# Shaping a minibinder against a DUF2690 domain-containing protein

The binder covered a patch of short strands and adjoining loops on its target, a DUF2690 domain-containing protein from Actinomycetes. The patch offered tryptophan, tyrosine and proline rings for packing, along with aspartates and backbone groups for hydrogen bonding. None of these 77-residue binders was made or assayed, so every structure and outcome is a computed prediction.

Target sequence: MRVLRRLGTLAASAAVAATLIVGFPQAAQAAAWTCPAGPDAGVWDPALNRTPVPAVYVWNRKIELRYHTSTRCAWGRISNGVWGDQIWVDWAPTRGAGHTQLGVDSIPYGGTQDYTTAYNDAGHVMRACGKAHDRVEIACTGWY

Starting binder: QRQEYAAEVVAIVESFTPSELERAKRLGGRSPGRDAAAALRKALEESKEDEVDFDDRRMSLKNFRRSLKALRKELAR

Structure prediction before any mutation:
Amino acid sequence: MRVLRRLGTLAASAAVAATLIVGFPQAAQAAAWTCPAGPDAGVWDPALNRTPVPAVYVWNRKIELRYHTSTRCAWGRISNGVWGDQIWVDWAPTRGAGHTQLGVDSIPYGGTQDYTTAYNDAGHVMRACGKAHDRVEIACTGWY
Amino acid sequence: QRQEYAAEVVAIVESFTPSELERAKRLGGRSPGRDAAAALRKALEESKEDEVDFDDRRMSLKNFRRSLKALRKELAR
Repeated sequence: MRVLRRLGTLAASAAVAATLIVGFPQAAQAAAWTCPAGPDAGVWDPALNRTPVPAVYVWNRKIELRYHTSTRCAWGRISNGVWGDQIWVDWAPTRGAGHTQLGVDSIPYGGTQDYTTAYNDAGHVMRACGKAHDRVEIACTGWY
Repeated sequence: QRQEYAAEVVAIVESFTPSELERAKRLGGRSPGRDAAAALRKALEESKEDEVDFDDRRMSLKNFRRSLKALRKELAR
């Protein structure tokens, strides 16, 4: 059992309106699977981006799994949200197998949408998940 | 690029005046103290991760930078 995923939050508060507790996640074990960053990397043709499974909603936030056909990379998108709402993807070798949470991010202050880093979905299945920052409910799309 | 984002976020935090920090508290519920920038610099130098917790929200350093820039713009009006 790995016990050193996270040593209590030694992070100091940063100087922003919401209380800043700067925390540092464990090293990303899934970095070898990371595609170029999704839309921010400039490698994606928007005309080839798809939503291969129906979107889901949680507290009116729209959660989508996005997919770039030619690279077989997928990423999560949250829209119609507010600061602090979270988006991530789950990645698994097959449906029903254990999955890995990847690319957790939050809508930035002043924003209404966000997306994860893209990951290679070829030969795997992925889904997008999200939540409102002030609610406990999580919604996940189907696997693709 | 992580190094550039980290330096920029520390610089932004260092740029807030006491008055701006007090106004920021009303916008987000808590205000960082004078030492927050030094603590952030130390934390970012000791970790090579691309993510932070911002107000108990896991956030990429990229989105943290965007948050700070938006907050500074709002506080400057």

The binder's second strand lay against target Gly84, Val104 and Ser106, and its fourth helix ran past target Asp105, Pro108 and Tyr109. Each candidate was built from, and compared with, the best design up to that point, called the parent sequence.

## The binder's second strand and fourth helix

Putting tyrosine in place of Ser67, in the binder's fourth helix, was predicted to weaken binding. The serine had rested against target Tyr109 and hydrogen-bonded to its backbone. The candidate could not be placed reliably on the target, but tyrosine holds its hydroxyl beyond a bulky ring, probably too far out to make the same bond.

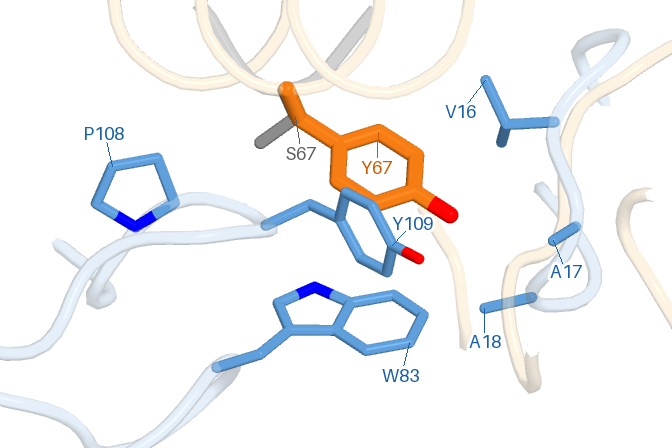
Tyrosine in place of binder Ser67 near target Trp83, Pro108 and Tyr109, with the old side chain gray, the new one orange and target residues blue. These views use one predicted model apiece and draw its polar contacts as dashes; the discussion ignores those that don't recur across predictions.

Lysine in place of Arg57, with valine in place of Ser60, was computed to be affinity-reducing. From the second strand, Arg57 had contacted target Gly84 and hydrogen-bonded to His133, while Ser60, in the following loop, had bonded to target Asp105. The new contacts were uncertain. Lysine keeps the charge without arginine's flat guanidinium group, and valine has no hydroxyl, so either could have been responsible.

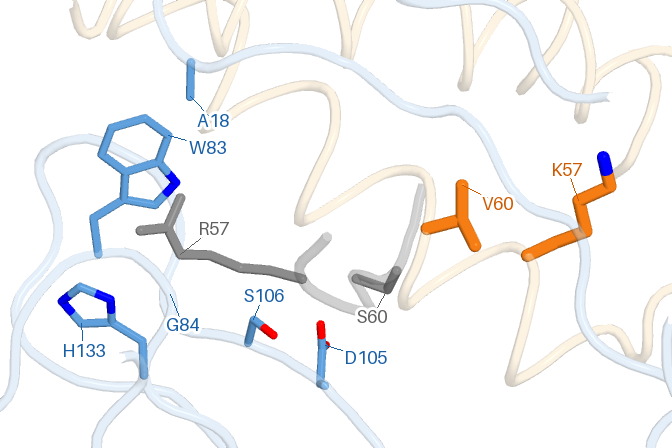
Lysine in place of binder Arg57 and valine in place of Ser60, with target Gly84, Asp105 and His133.

The candidate with alanine in place of Asp55 and phenylalanine in place of Ser67 showed a predicted loss of affinity. Asp55, in a loop, had only grazed target Trp83. No dependable arrangement emerged, but removing the serine's bond to the target Tyr109 backbone seemed the likelier cause.

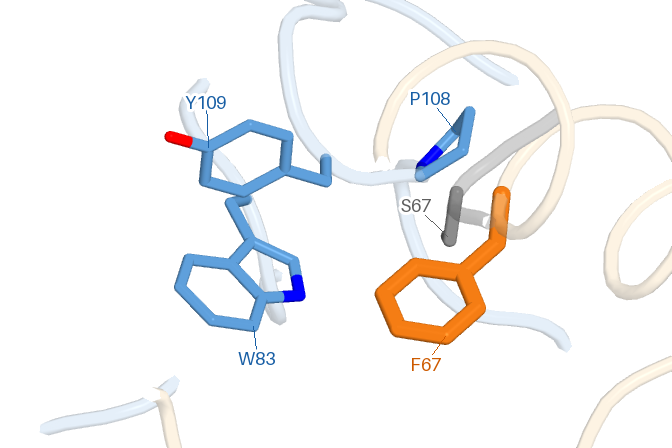
Phenylalanine in place of binder Ser67, with target Trp83, Pro108 and Tyr109.

Tryptophan in place of Asp53 and glutamine in place of Arg57 likely made a looser binder than the parent sequence. Asp53, on the first strand, had scarcely reached target Arg6, whereas Arg57 had lain against target Gly84 and His133. Shorter, uncharged glutamine may have served poorly there, although neither new side chain could be located with confidence.

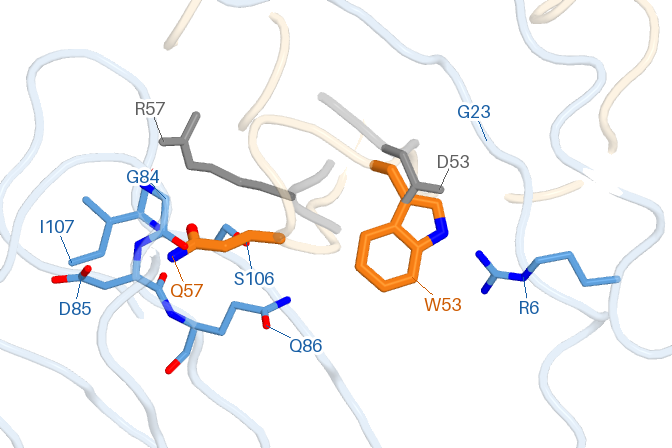
Tryptophan in place of binder Asp53 and glutamine in place of Arg57, with target Arg6, Gly84 and Gln86.

Introduced into the parent sequence, asparagine in place of Phe16 and leucine in place of Arg66 produced a modelled loss in binding. Loop residue Phe16 had made no lasting target contact, and Arg66 had leaned on target Pro108 from the fourth helix. With the new complex unresolved, a poorer fit at the proline and a destabilized binder fold were both possible.

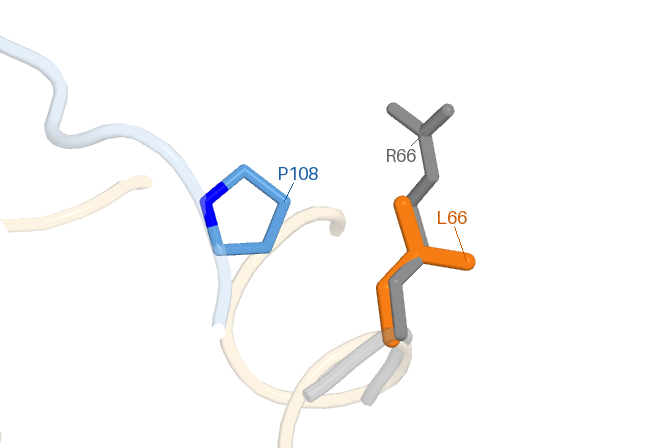
Leucine in place of binder Arg66, with target Pro108.

Adding arginine in place of Glu49 and serine in place of Arg57 was expected to make binding weaker. Glu49 sat in a loop with no regular partner on the target. The candidate's position was uncertain, but serine was probably too short to reach target Gly84 and His133 as Arg57 had.

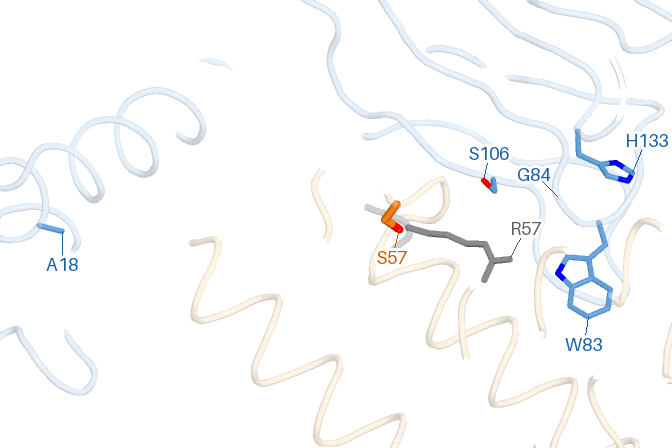
Serine in place of binder Arg57, with target Trp83, Gly84 and His133.

Phenylalanine in place of Ser67, this time alone, was predicted to be affinity-reducing. It therefore needed no help from the earlier Asp55 mutation to do harm. Its contacts could not be assigned, but its side chain cannot hydrogen-bond to the target Tyr109 backbone and, like tyrosine, may have crowded the site.

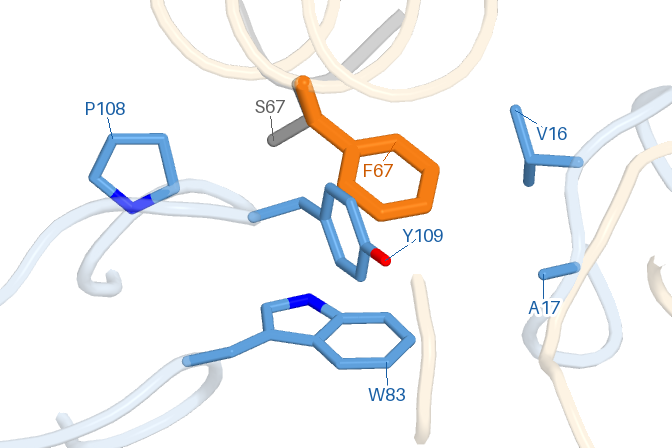
Phenylalanine in place of binder Ser67, beside target Trp83, Pro108 and Tyr109.

The candidate carrying methionine in place of Asn63 showed a computed loss of affinity. From the fourth helix, the asparagine had hydrogen-bonded to target Asp105, Asp114 and the backbone of Ser106, while nestling against Asp105 and Pro108. Methionine gave no trustworthy complex. Its nonpolar side chain presumably could not stand in for an amide among such polar partners.

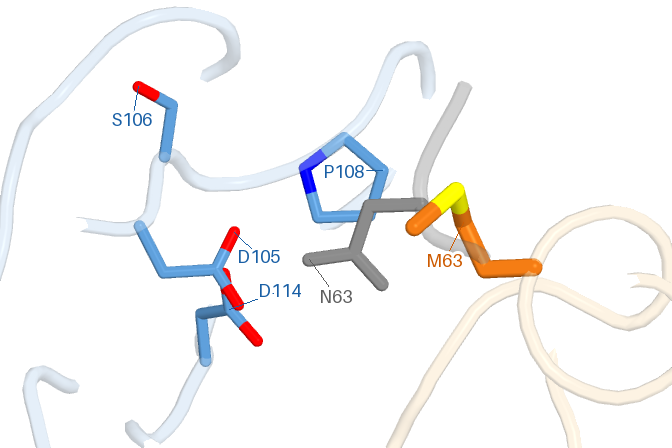
Methionine in place of binder Asn63, with target Asp105, Ser106, Pro108 and Asp114.

Asparagine in place of Asp55 and glutamine in place of Ser60 likely loosened binding, so the starting design remained the parent sequence. Asp55 had been marginal, but Ser60 had held target Asp105 through both backbone and side chain. Glutamine's extra length may have spoiled that close geometry, though the model was too uncertain to show it.

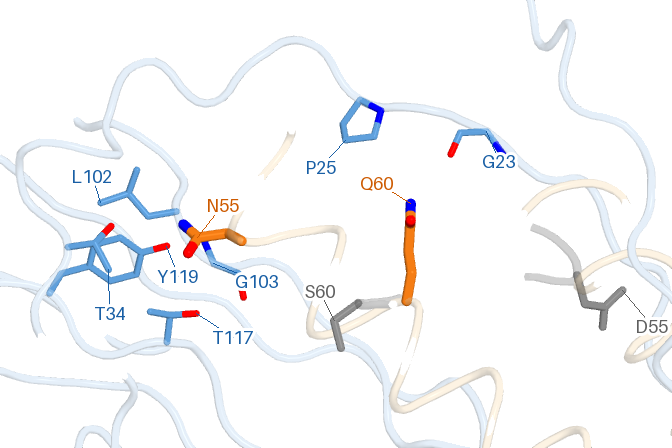
Asparagine in place of binder Asp55 and glutamine in place of Ser60, with target Leu102, Gly103, Thr117 and Tyr119.

## The surface around target Trp83 and Tyr109

Introduced into a binder loop, phenylalanine in place of Pro32 produced a predicted gain in binding and was carried forward. The proline had made no consistent target contact; the phenylalanine brushed target Trp83, and the binder shifted. So light a touch hardly explained the gain, which may have owed something to freeing the loop from proline's rigid backbone.

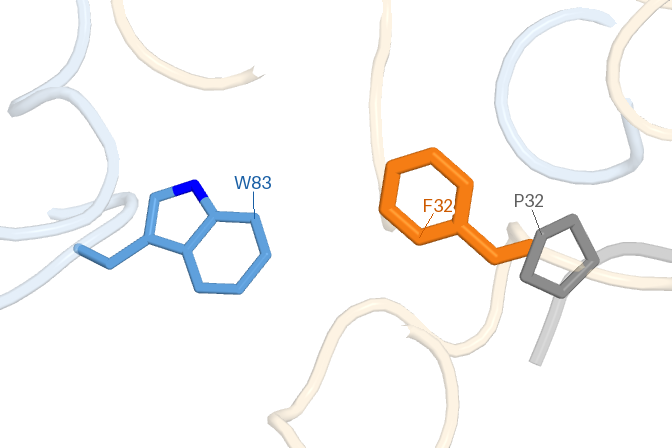
Phenylalanine in place of binder Pro32, with target Trp83.

Adding tryptophan in place of Leu27 and leucine in place of Arg57 to this new parent sequence was expected to make binding far weaker. Leu27, in the second helix, had skimmed target Trp83 and Tyr109. Arg57 had still lain against target Gly84 and His133, now without its hydrogen bond. No clear arrangement emerged, leaving both tryptophan's bulk and the missing arginine as suspects.

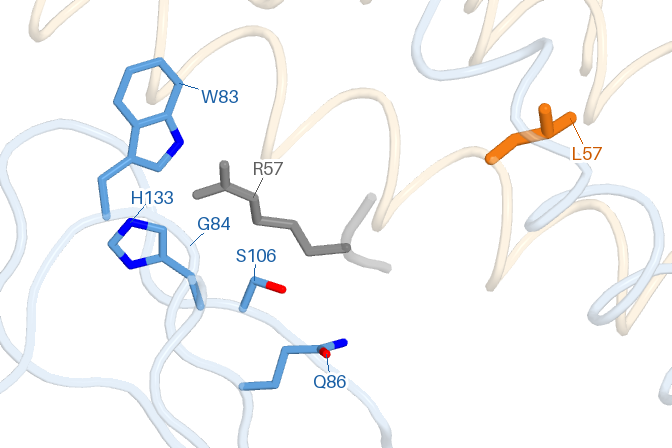
Leucine in place of binder Arg57, with target Trp83, Gly84 and His133.

Lysine in place of Arg58, with tyrosine in place of Asn63, was computed to be strongly affinity-reducing. Arg58, on the second strand, had contacted target Val104 and used its backbone to bond to Gln86 and Ser106, roles that lysine could plausibly fill. The new contacts were unknown, but a large ring disrupting the bonds from Asn63 to target Asp105, Ser106 and Asp114 seemed the likelier problem.

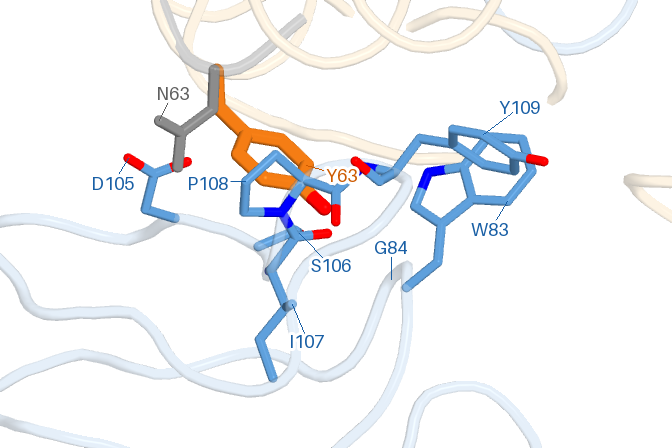
Tyrosine in place of binder Asn63, with target Asp105, Ser106 and Pro108.

A candidate with phenylalanine in place of Ser67, now alongside Phe32, showed a large predicted loss of affinity. The serine had kept its bond to the target Tyr109 backbone through the binder's shift. Phenylalanine again left the complex ill-defined, suggesting that the site still called for a small hydrogen-bonding residue.

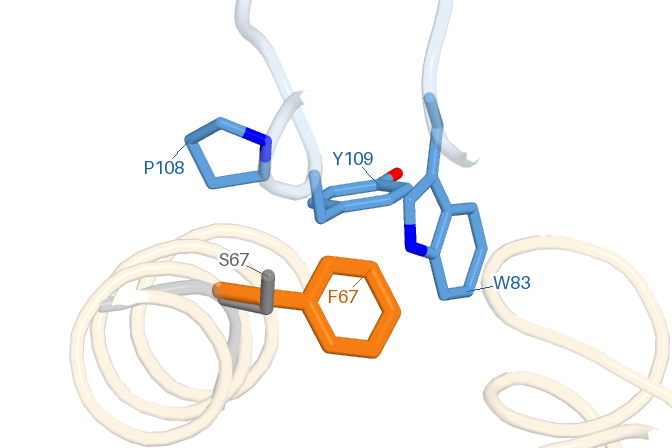
Phenylalanine in place of binder Ser67, near target Trp83, Pro108 and Tyr109.

Glutamine in place of Arg57, on its own, likely made a far looser binder than the parent sequence. Earlier mutations here had all come in pairs, so this one isolated the position. Glutamine could not be placed reliably, but the arginine's fit against target Gly84 and His133 may have depended on its length, flat tip or charge.

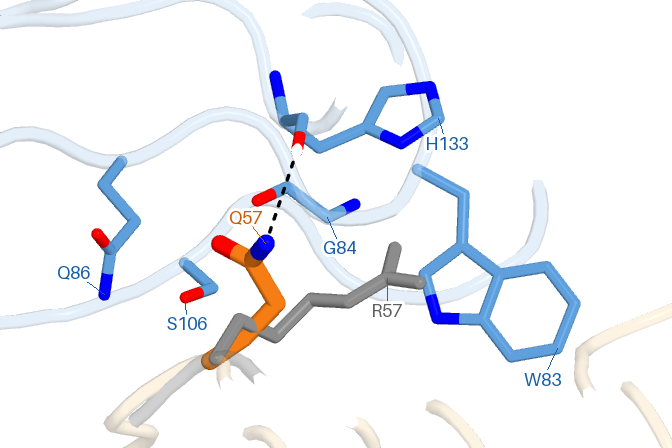
Glutamine in place of binder Arg57, with target Trp83, Gly84 and His133.

Introduced together, phenylalanine in place of Gly29 and isoleucine in place of Leu44 produced a large modelled gain in binding, and both entered the parent sequence. The loop glycine had hardly reached target Trp83, whereas the new ring lay against both Trp83 and Tyr109. The binder shifted, bringing its Arg57 onto Trp83 and giving its Arg58 a backbone-to-backbone hydrogen bond with target Ser106.

Position 44, in the third helix, had no sustained target contact before or after. Burial of aromatic surface by Phe29 was therefore the more plausible explanation, although neither mutation was tried alone.

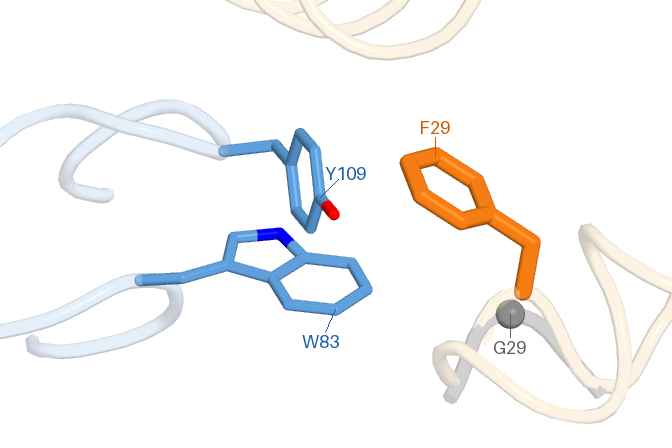
Phenylalanine in place of binder Gly29, with target Trp83 and Tyr109.

## The binder's strands and the neighbouring helix

Adding glutamate in place of Arg58 and valine in place of Ser67 was predicted to weaken binding greatly. Arg58 had rested on target Val104 and bonded through its backbone to Ser106, while Ser67 had still held the target Tyr109 backbone. Glutamate reversed a charge near an acidic part of the target, and valine replaced a hydroxyl with branched bulk. Without a credible complex, either could have been at fault.

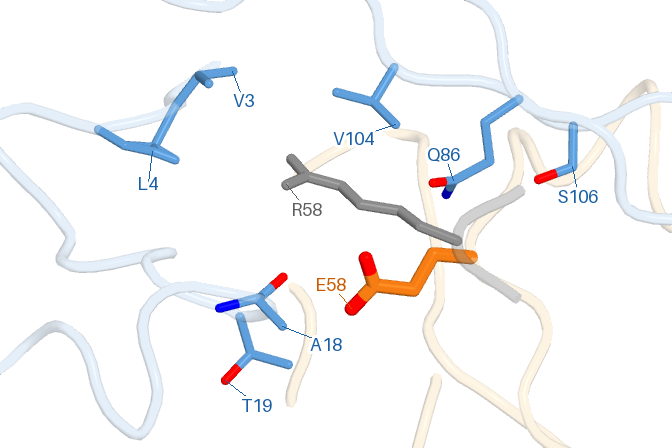
Glutamate in place of binder Arg58, with target Gln86, Val104 and Ser106.

Glutamate in place of Asp53, with phenylalanine in place of Ser67, was computed to be strongly affinity-reducing. Asp53 had made only glancing contact with target Ala18 and Thr19, and glutamate preserved its charge. The new geometry was unsettled, but phenylalanine at position 67, already unfavorable alone, probably accounted for the loss.

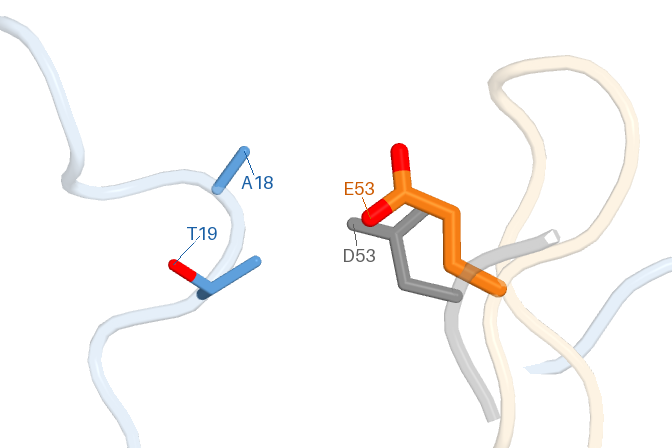
Glutamate in place of binder Asp53, with target Ala18 and Thr19.

The candidate with leucine in place of Val52 and lysine in place of Arg58 showed a predicted gain of affinity, and both mutations were kept. Position 52, on the first strand, had no stable target contact with either residue. Lys58 still lay on target Val104 and bonded through its backbone to Ser106, although the backbone-to-backbone bond was gone. The binder shifted, and its Met59 came to rest on target Pro108. That packing may have helped, but the contacts did not reveal which mutation mattered.

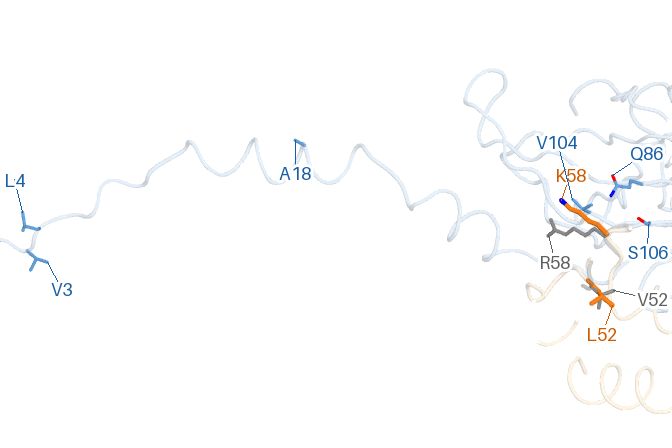
Lysine in place of binder Arg58 and leucine in place of Val52, with target Gln86, Val104 and Ser106.

## The whole interface

That last candidate was the best overall, with a confidently modelled interface and far better predicted binding than the start. It differed from the starting binder at Phe29, Phe32, Ile44, Leu52 and Lys58.

Final binder: QRQEYAAEVVAIVESFTPSELERAKRLGFRSFGRDAAAALRKAIEESKEDELDFDDRKMSLKNFRRSLKALRKELAR

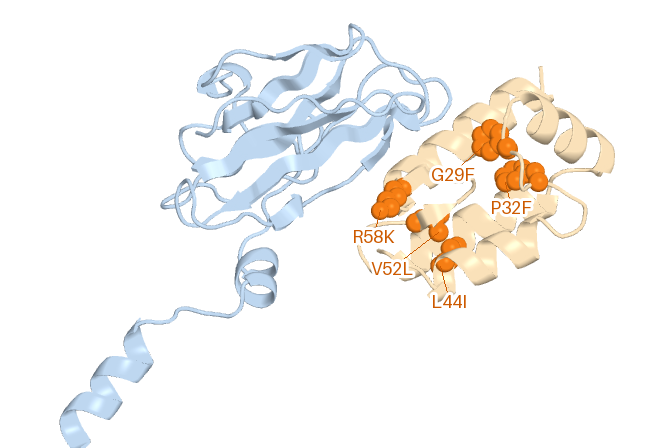
The whole final complex, with the target pale blue, the binder pale orange and side chains that differ from the start as orange spheres.

The predictions favored a binder that covered the target's rings. An aromatic residue at binder position 29 reached both Trp83 and Tyr109, and phenylalanine nearby at 32 was preferred to proline. Binder Met59 and Arg66 covered target Pro108, while binder Ala70 and Leu71 lay against target Tyr109 and binder Glu74 hydrogen-bonded to it. On the second strand, the predictions favored arginine at 57, which ended up against target Trp83, and a long, positively charged residue at 58, over target Val104. The separate contributions of Ile44 and Leu52 remained unknown.

The predictions also favored short polar side chains at the close hydrogen-bonding sites: binder Ser60 for target Asp105, binder Asn63 for target Asp105, Asp114 and the Ser106 backbone, and binder Ser67 for the target Tyr109 backbone. Single mutations argued against aromatic rings at 67, methionine at 63 and glutamine at 57. Paired mutations argued, less directly, against other replacements at those sites, against replacing Ser60, and against a negative charge at 58. In these models, added aromatic bulk suited the loop facing Trp83, while the small polar residues were best left in place.